# Minibinder mutations against mitochondrial ATP synthase subunit delta

The starting design is a 63-residue minibinder with two helices and a C-terminal strand. Its target is the delta subunit of the mitochondrial ATP synthase F(1) complex, from Protostomia.

Target sequence: MSCLVLQVYYRDAKVKQIDVPTFSGSIGILPAHVPTLAVLKPGVVHVHEEDGALKKFFVSSGSVTINDDSSVQLLAEEAHPVDRLDSAAIREGVSKAQHELAAATSEVTKAEAQIALECYEALQKALD

Starting design: SEEMRFLLDNMDRRIAKMEEYLERNRGRDTPKYRQVKAALARLRVLRERPERYNPLAIDVKIQ

Co-folded model of the target and the binder:
Amino acid sequence: MSCLVLQVYYRDAKVKQIDVPTFSGSIGILPAHVPTLAVLKPGVVHVHEEDGALKKFFVSSGSVTINDDSSVQLLAEEAHPVDRLDSAAIREGVSKAQHELAAATSEVTKAEAQIALECYEALQKALD
Amino acid sequence: SEEMRFLLDNMDRRIAKMEEYLERNRGRDTPKYRQVKAALARLRVLRERPERYNPLAIDVKIQ
């Protein structure tokens, strides 16, 4: 059993914006955002650093709290910097899903191939 | 370590926020209520053995 390294990327830091994928939609968190609690869905978190750099993390699930003092606390239960994702495996997944969609002969198999394609395309887009 | 203590503190604050939300909204069976309830259950499991996962913790100020 491997122990994964604890990732603490931003502690007491200042950033311009964080974009988070939630079940109620994607939220762009700017100064003066209303206080909220939201549950993350699988997707990509974008962190817009004060120097203009953009960092991307694929997250599986988690939550975010936005406070009235413009502080934001986010915890993702499993996360990976996007530049560490296996791009070859993702590209292969897109190709296989496209092929299965084109070859599908029933509505059930077509729907399953479409869902897989949308998932892999979202991952591939996160690599851009 | 200091990083683990930061992570555990973040988890504890989030647990408290989720508990407050669920208590304030008791009886409102909404999609968000169910999502927060499920997220709290997963967070409690993570809190017990965080070294078995690859979590990301962010605590920032938007400016």

The binder's strand lies between target strands, pairing its backbone with the stretches from Q7 to V15 and from S70 to A76. Helix 1 covers the target's L6, T65, Q73 and L75, while helix 2 meets its L37, V39 and E77.

All structures and outcomes here are model predictions, untested by experiment. Each step adds binder mutations to the template, meaning the best design so far, and is compared with it.

## Step 1: N10E+R14Q

In a word, predicted binding with N10E+R14Q is better. Both sit in helix 1. R14 lies across the target's S63, V64, T65, Q73 and L75; the shorter Q14 keeps hydrogen bonds to T65 and the Q73 backbone. Position 10 only grazes the target either way. A neutral amide may suit this uncharged patch better than arginine, though the two mutations are not separated. Both enter the template.

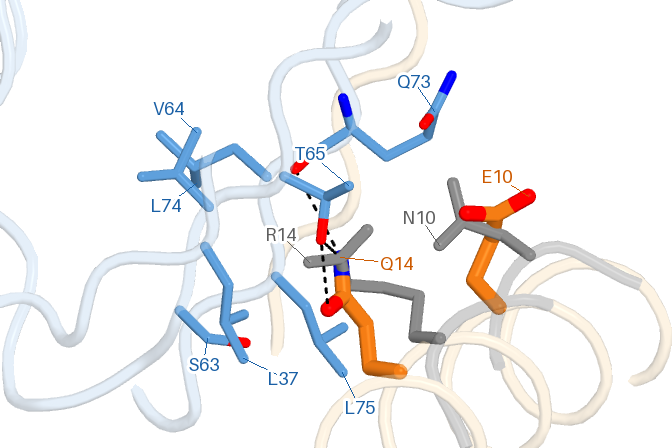
R14Q and N10E near target S63, T65, Q73 and L75, with old side chains gray, new ones orange and target residues blue. The close-ups each come from a single predicted structure, whose polar contacts are dashed; the text follows the consensus of the predictions, so the two can differ.

## Step 2: E10L+L46R

E10L+L46R is likely beneficial for binding, relative to the template. L10 rests against the target's Q73 and L75, where glutamate made little contact. In helix 2, R46 keeps leucine's contact with target E77 and adds a salt bridge to it. Each seems a closer chemical match to its surroundings, and both are carried forward.

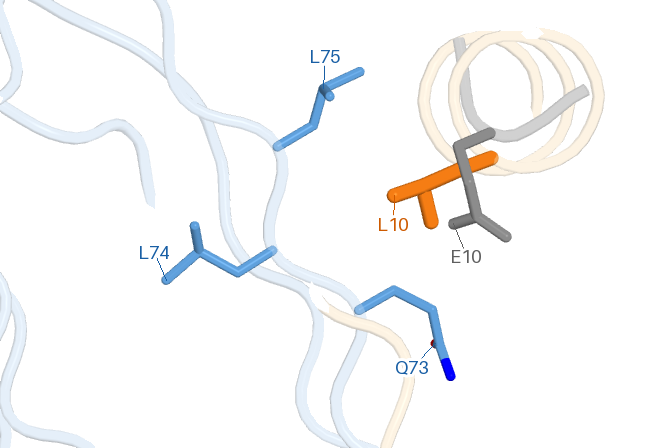
E10L beside target Q73, L74 and L75.

## Step 3: L10F+K61R

What L10F+K61R does to predicted binding is weaken it. F10 extends leucine's contacts to target L74. Near the end of the binder's strand, R61 trades contact with target S70 for a salt bridge to D69 and backbone hydrogen bonds. Helix 1 loses touch with target Y9, but the contacts do not clearly explain the decline. The template stays.

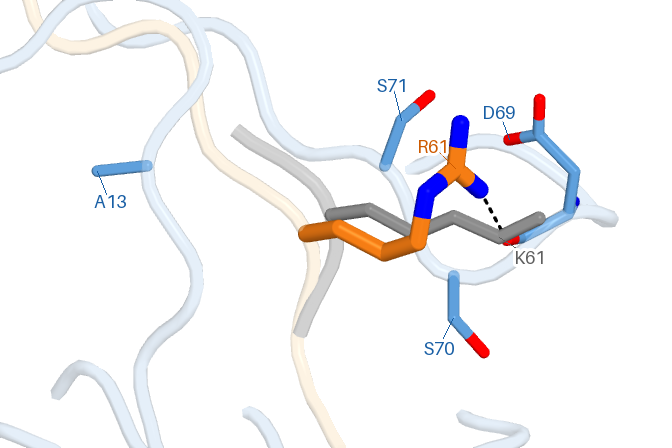
K61R with target A13, D69, S70 and S71.

## Step 4: P55A+Q63L

Carrying P55A+Q63L, the binder is about unchanged in predicted binding. Replacing proline frees a backbone NH at the start of the strand, and A55 pairs with target L6 and V8. The terminal L63 keeps its backbone link to target V15 and adds side-chain contact with V15 and E50. These additions bring no clear benefit, and neither mutation is kept.

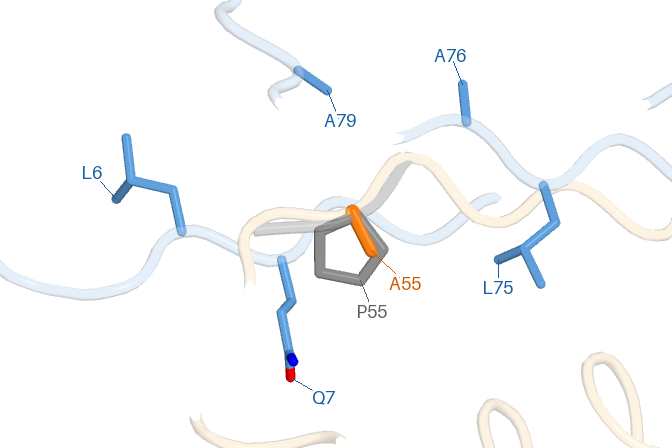
P55A among target L6, Q7, L75, A76 and A79.

## Step 5: V36F+P55F

With V36F+P55F, predicted binding moves upward. In helix 2, valine reaches only target L37, whereas F36 covers L37, A38 and V39. F55 replaces a loosely touching proline, pairs with the backbone of target L6 and V8, and lies against Q7, L75 and E77. Wider nonpolar coverage is a plausible reason for the gain. Both join the template.

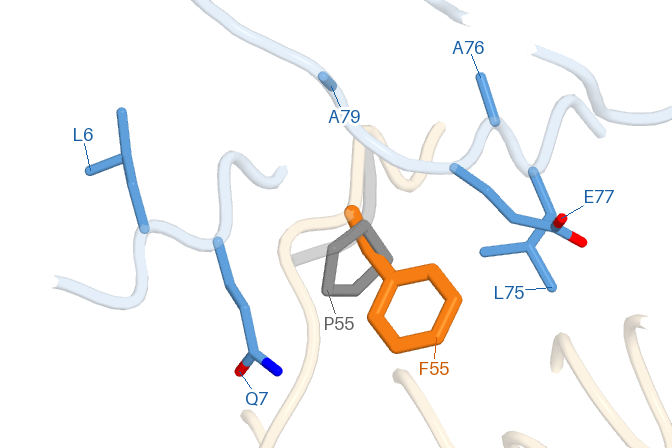
P55F among target L6, Q7, L75, A76 and E77.

## Step 6: M18Q+I62Y

M18Q+I62Y is predicted to make binding weaker. Q18, in helix 1, gains a hydrogen bond to target S63, which methionine scarcely reached. In the tail, I62 sits among the target's V15, I18, L30, P31 and V72. Y62 keeps most of these and hydrogen-bonds to the I18 and I29 backbones, but binder Q63 loses its pairing with target V15. The larger ring may displace the tail. Neither is adopted.

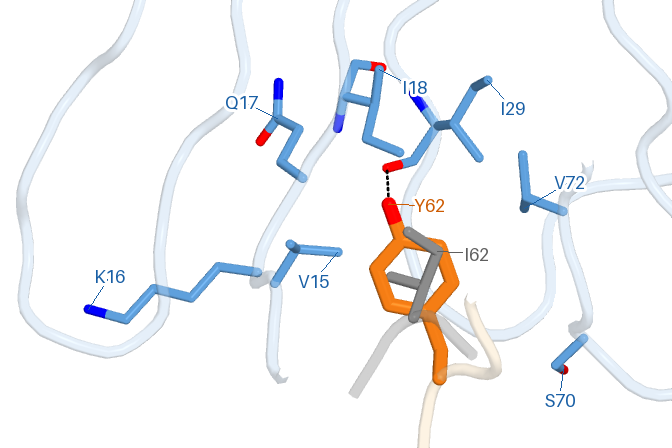
I62Y with target V15, I18, I29, S70 and V72.

## Step 7: L10Y+R52L

The prediction for L10Y+R52L, put briefly, is much worse. Y10 adds contact and a hydrogen bond with target L74, while binder Q14 loses its hydrogen bonds to target S63 and T65. Loop position 52 hardly meets target V5 as either residue. As in step 3, a ring at position 10 accompanies a decline, perhaps by unsettling helix 1. The template is retained.

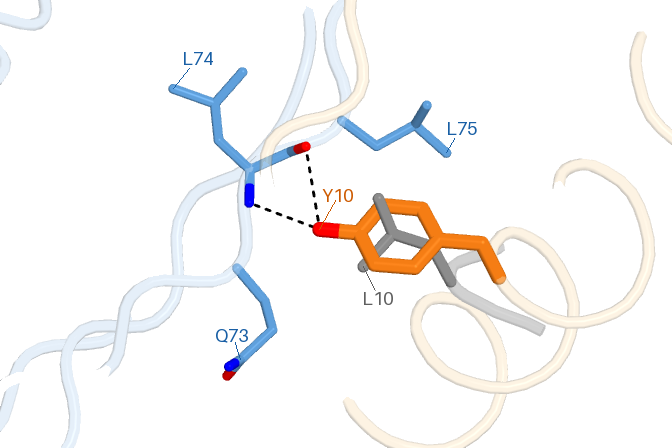
L10Y beside target Q73, L74 and L75.

## Step 8: Q35E+L56Y

Q35E+L56Y is likely detrimental to binding. The strand residue L56 nestles among the target's V8, Y10, V45, F57 and L74. Y56 keeps the backbone pairing with target A76 but lies instead by V5, Q7, Y9 and E77 through H80. In helix 2, E35 holds target F23 and loses V39. Vacating the hydrophobic pocket is a likely cost, and both mutations are dropped.

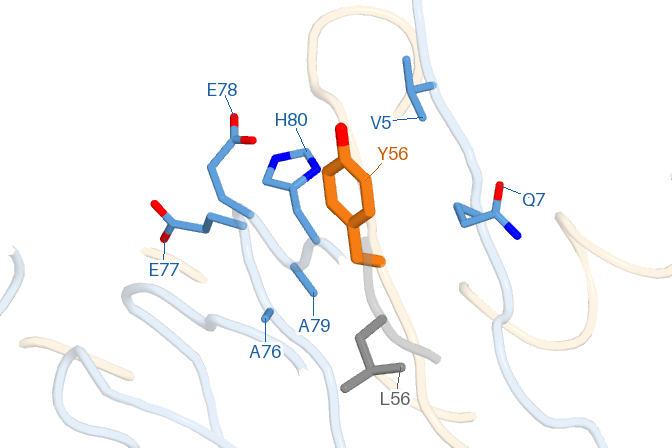
L56Y with target V5, Q7 and A76 through H80.

## Step 9: L56E+K61R

The predicted effect of L56E+K61R is to weaken binding greatly. E56 also leaves leucine's pocket, settling by target Q7, E78 and A79. R61 forms salt bridges with target D12 and D69 that lysine lacked. A carboxylate is costly to bury, which may explain the empty pocket, and the new charge pairs do not rescue the design. The template stands.

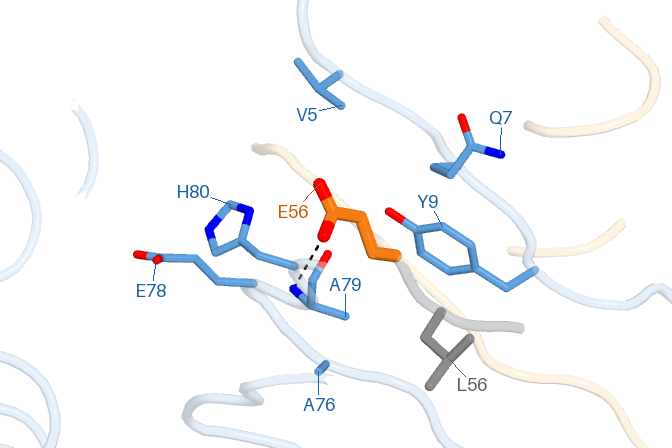
L56E near target Q7, A76, E78 and A79.

## Step 10: R52V+F55A

With R52V+F55A, the binder is expected to bind about as well as the template. V52 is as peripheral to target V5 as arginine was. A55 gives up the ring's contacts with target Q7, L75 and E77 but keeps the backbone pairing with L6 and V8. The ring at position 55 therefore looks dispensable. Neither mutation is carried forward.

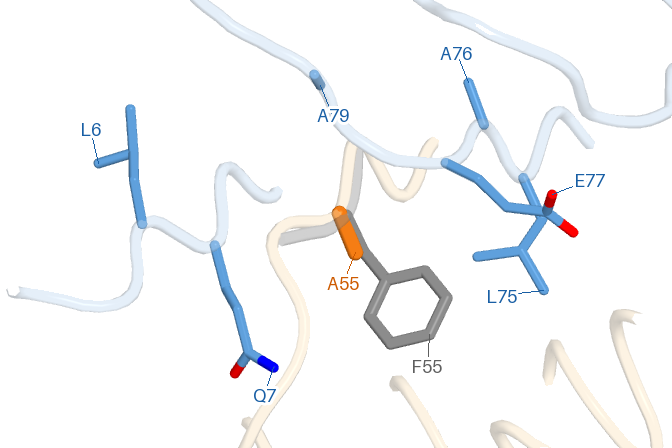
F55A among target L6, Q7, L75, A76 and E77.

## Step 11: F36I+I58W

For F36I+I58W, the predicted direction of binding is downward. I36 touches only target L37, giving up A38 and V39. In the strand, W58 keeps target Y10 and L74, loses I18, and spreads to Y9, V45, V47 and F57. Lost coverage at 36, crowding at 58, or both could be responsible. The template keeps F36 and I58.

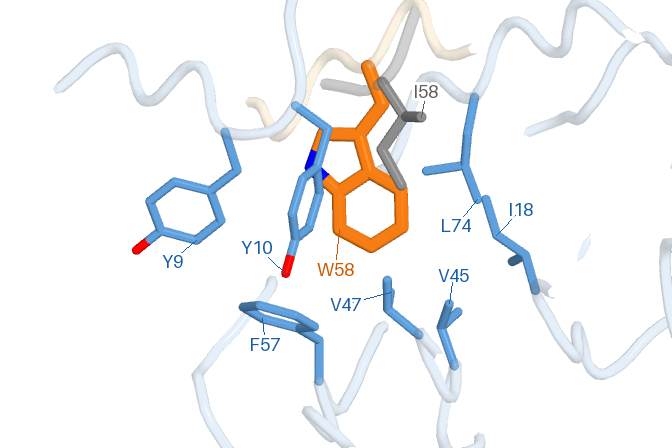
I58W among target Y10, I18, V45, V47, F57 and L74.

## Step 12: L10R+L56H

L10R+L56H makes modelled binding much weaker. R10 still touches target Q73 and L75, but brings a charge to a patch without an acidic partner. H56 hydrogen-bonds to the backbones of target V5 and A79, outside the pocket leucine fills. Tyrosine, glutamate and histidine all abandon that pocket, suggesting that it needs a compact nonpolar side chain. Both mutations are set aside.

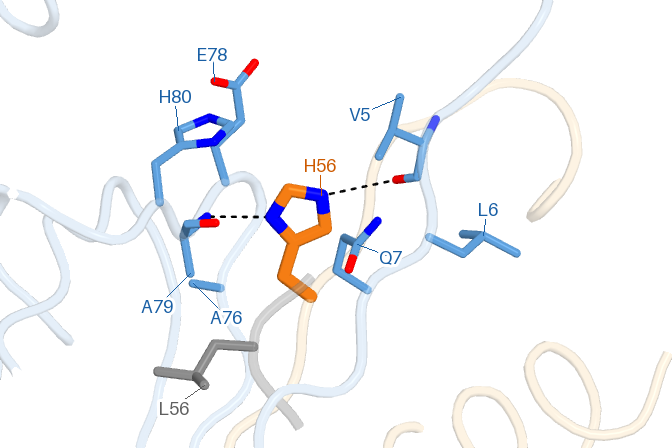
L56H with target V5, L6, Q7, A76, E78 and A79.

## Step 13: L10N+Q14N

One word for the predicted binding of L10N+Q14N is worse. N10 keeps contact with target L75 but loses Q73. N14, a methylene shorter than glutamine, hydrogen-bonds to target S63 but no longer to T65. Helix 1 seems to need the reach or nonpolar bulk of the existing pair, which stays in the template.

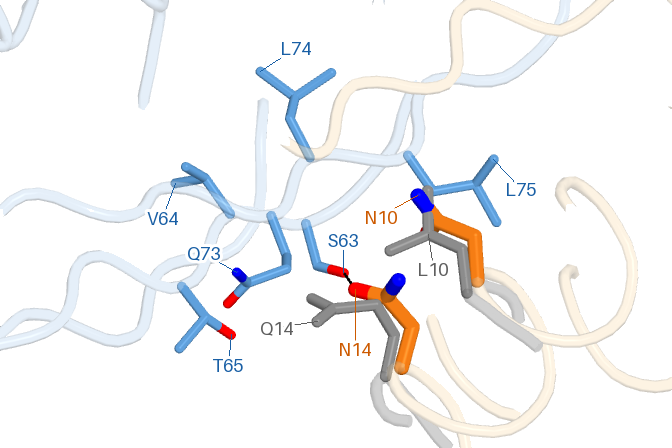
Q14N and L10N facing target S63, T65, Q73 and L75.

## Step 14: F55L+I58T

F55L+I58T is likely neutral for binding, relative to the template. L55 keeps the backbone pairing and contact with target E77, losing Q7 and L75. T58 loses target I18 but holds Y10 and L74, along with its backbone bond to L74. Threonine is β-branched like isoleucine and favors strands, which may explain the tolerance. The template is unchanged.

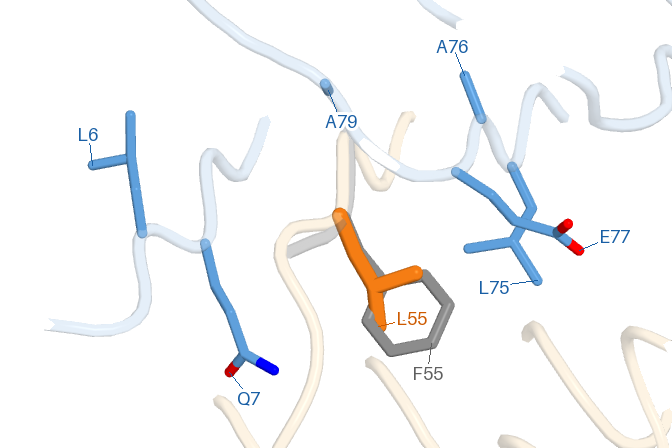
F55L among target L6, Q7, L75, A76 and E77.

## Step 15: M18L+R52Q

What M18L+R52Q does to predicted binding is leave it roughly as is. Position 18 goes from brushing target S63 to brushing V39, and position 52 stays at the fringe of target V5. Neither side chain does much at the interface, which fits the result. Neither mutation is kept.

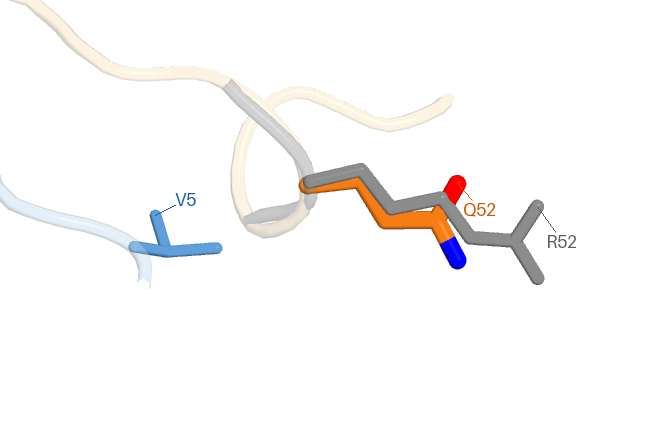
R52Q near target V5.

## Step 16: Q14N+I62P

Carrying Q14N+I62P, the binder is impaired in predicted binding. N14 again misses target T65. P62 retains target V15, P31 and V72 but loses K16, I18, L30 and the backbone bond to S70, consistent with proline's small ring and missing NH. Either loss could matter, and the template stays.

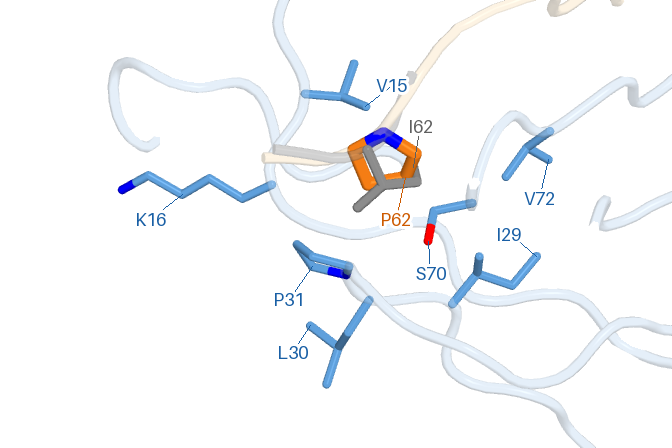
I62P with target V15, K16, L30, P31, S70 and V72.

## Step 17: I58P+K61R

I58P+K61R sends predicted binding downward. P58 loses target I18, although it still touches Y10 and pairs with L74. R61 again bridges to target D69, while binder R42 loses its links to target S61 and E77. Threonine at 58 also lost I18, with no overall decline, so proline's poor fit in a strand or the arginine is a likelier cause. Both are discarded.

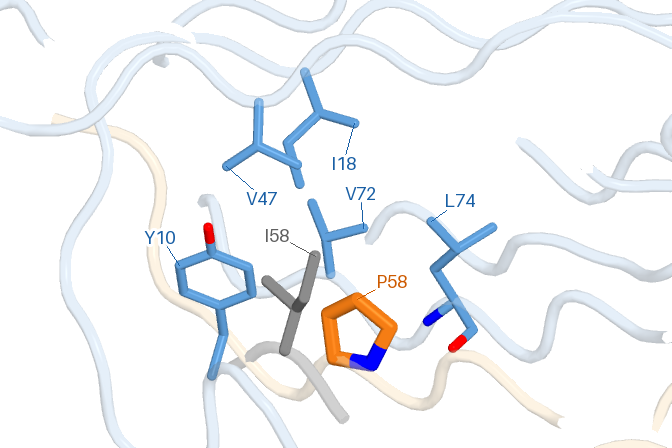
I58P among target Y10, I18, V47, V72 and L74.

## Step 18: K32L+Q35K

K32L+Q35K makes little difference to predicted binding. Both lie in helix 2. Position 32 shifts from faint contact with target L37 to faint contact with S24, and K35 keeps target F23 but loses V39. This edge of the interface appears permissive. Neither mutation is adopted.

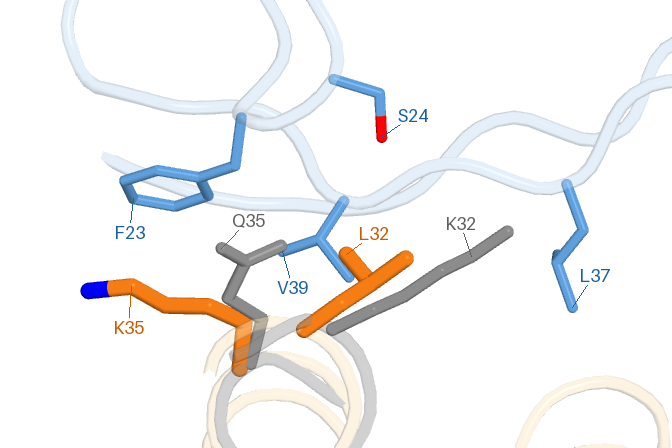
Q35K and K32L near target F23, S24, L37 and V39.

## Final design: N10L+R14Q+V36F+L46R+P55F

The best design is the template from step 5. It is predicted to bind far better than the starting design, with a confidently modelled interface.

Final sequence: SEEMRFLLDLMDRQIAKMEEYLERNRGRDTPKYRQFKAALARLRVRRERPERYNFLAIDVKIQ

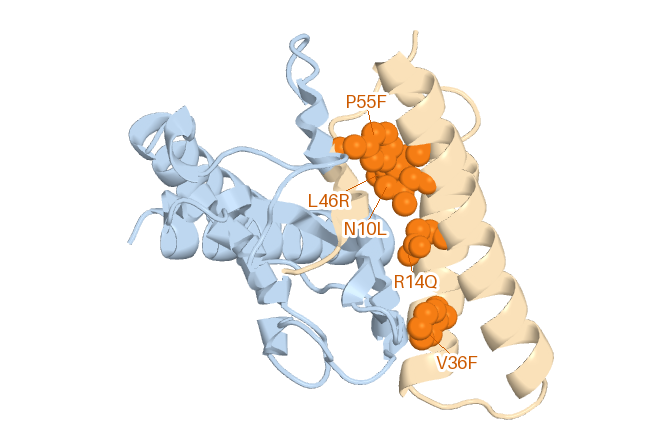
The final complex, with the target pale blue, the binder pale orange and side chains that differ from the start as orange spheres.

## What the predictions favor

Mutations come in pairs throughout, so preferences at single positions are inferences. The predictions favor a binder strand paired with target backbone on both sides and anchored by aliphatic side chains. The clearest case is L56, in the pocket of target V8, Y10, V45, F57 and L74. Binder I62 suits the cluster around target V15, I18, L30 and V72, and position 58 takes a β-branched residue against target Y10 and L74.

On the helices, they favor leucine at 10 over target Q73 and L75, glutamine at 14 to reach S63 and T65, phenylalanine at 36 across L37 to V39, and arginine at 46 beside E77 and E78. Binder positions 32, 35, 52 and 55 look more forgiving.

They disfavor tyrosine or polar residues at 56, rings, arginine or asparagine at 10, a shortened amide at 14, and proline or bulky aromatics at 58 and 62. Every design with K61R is also predicted to bind worse, despite its added salt bridges. Extra polar contacts do not appear to make up for a poor nonpolar fit.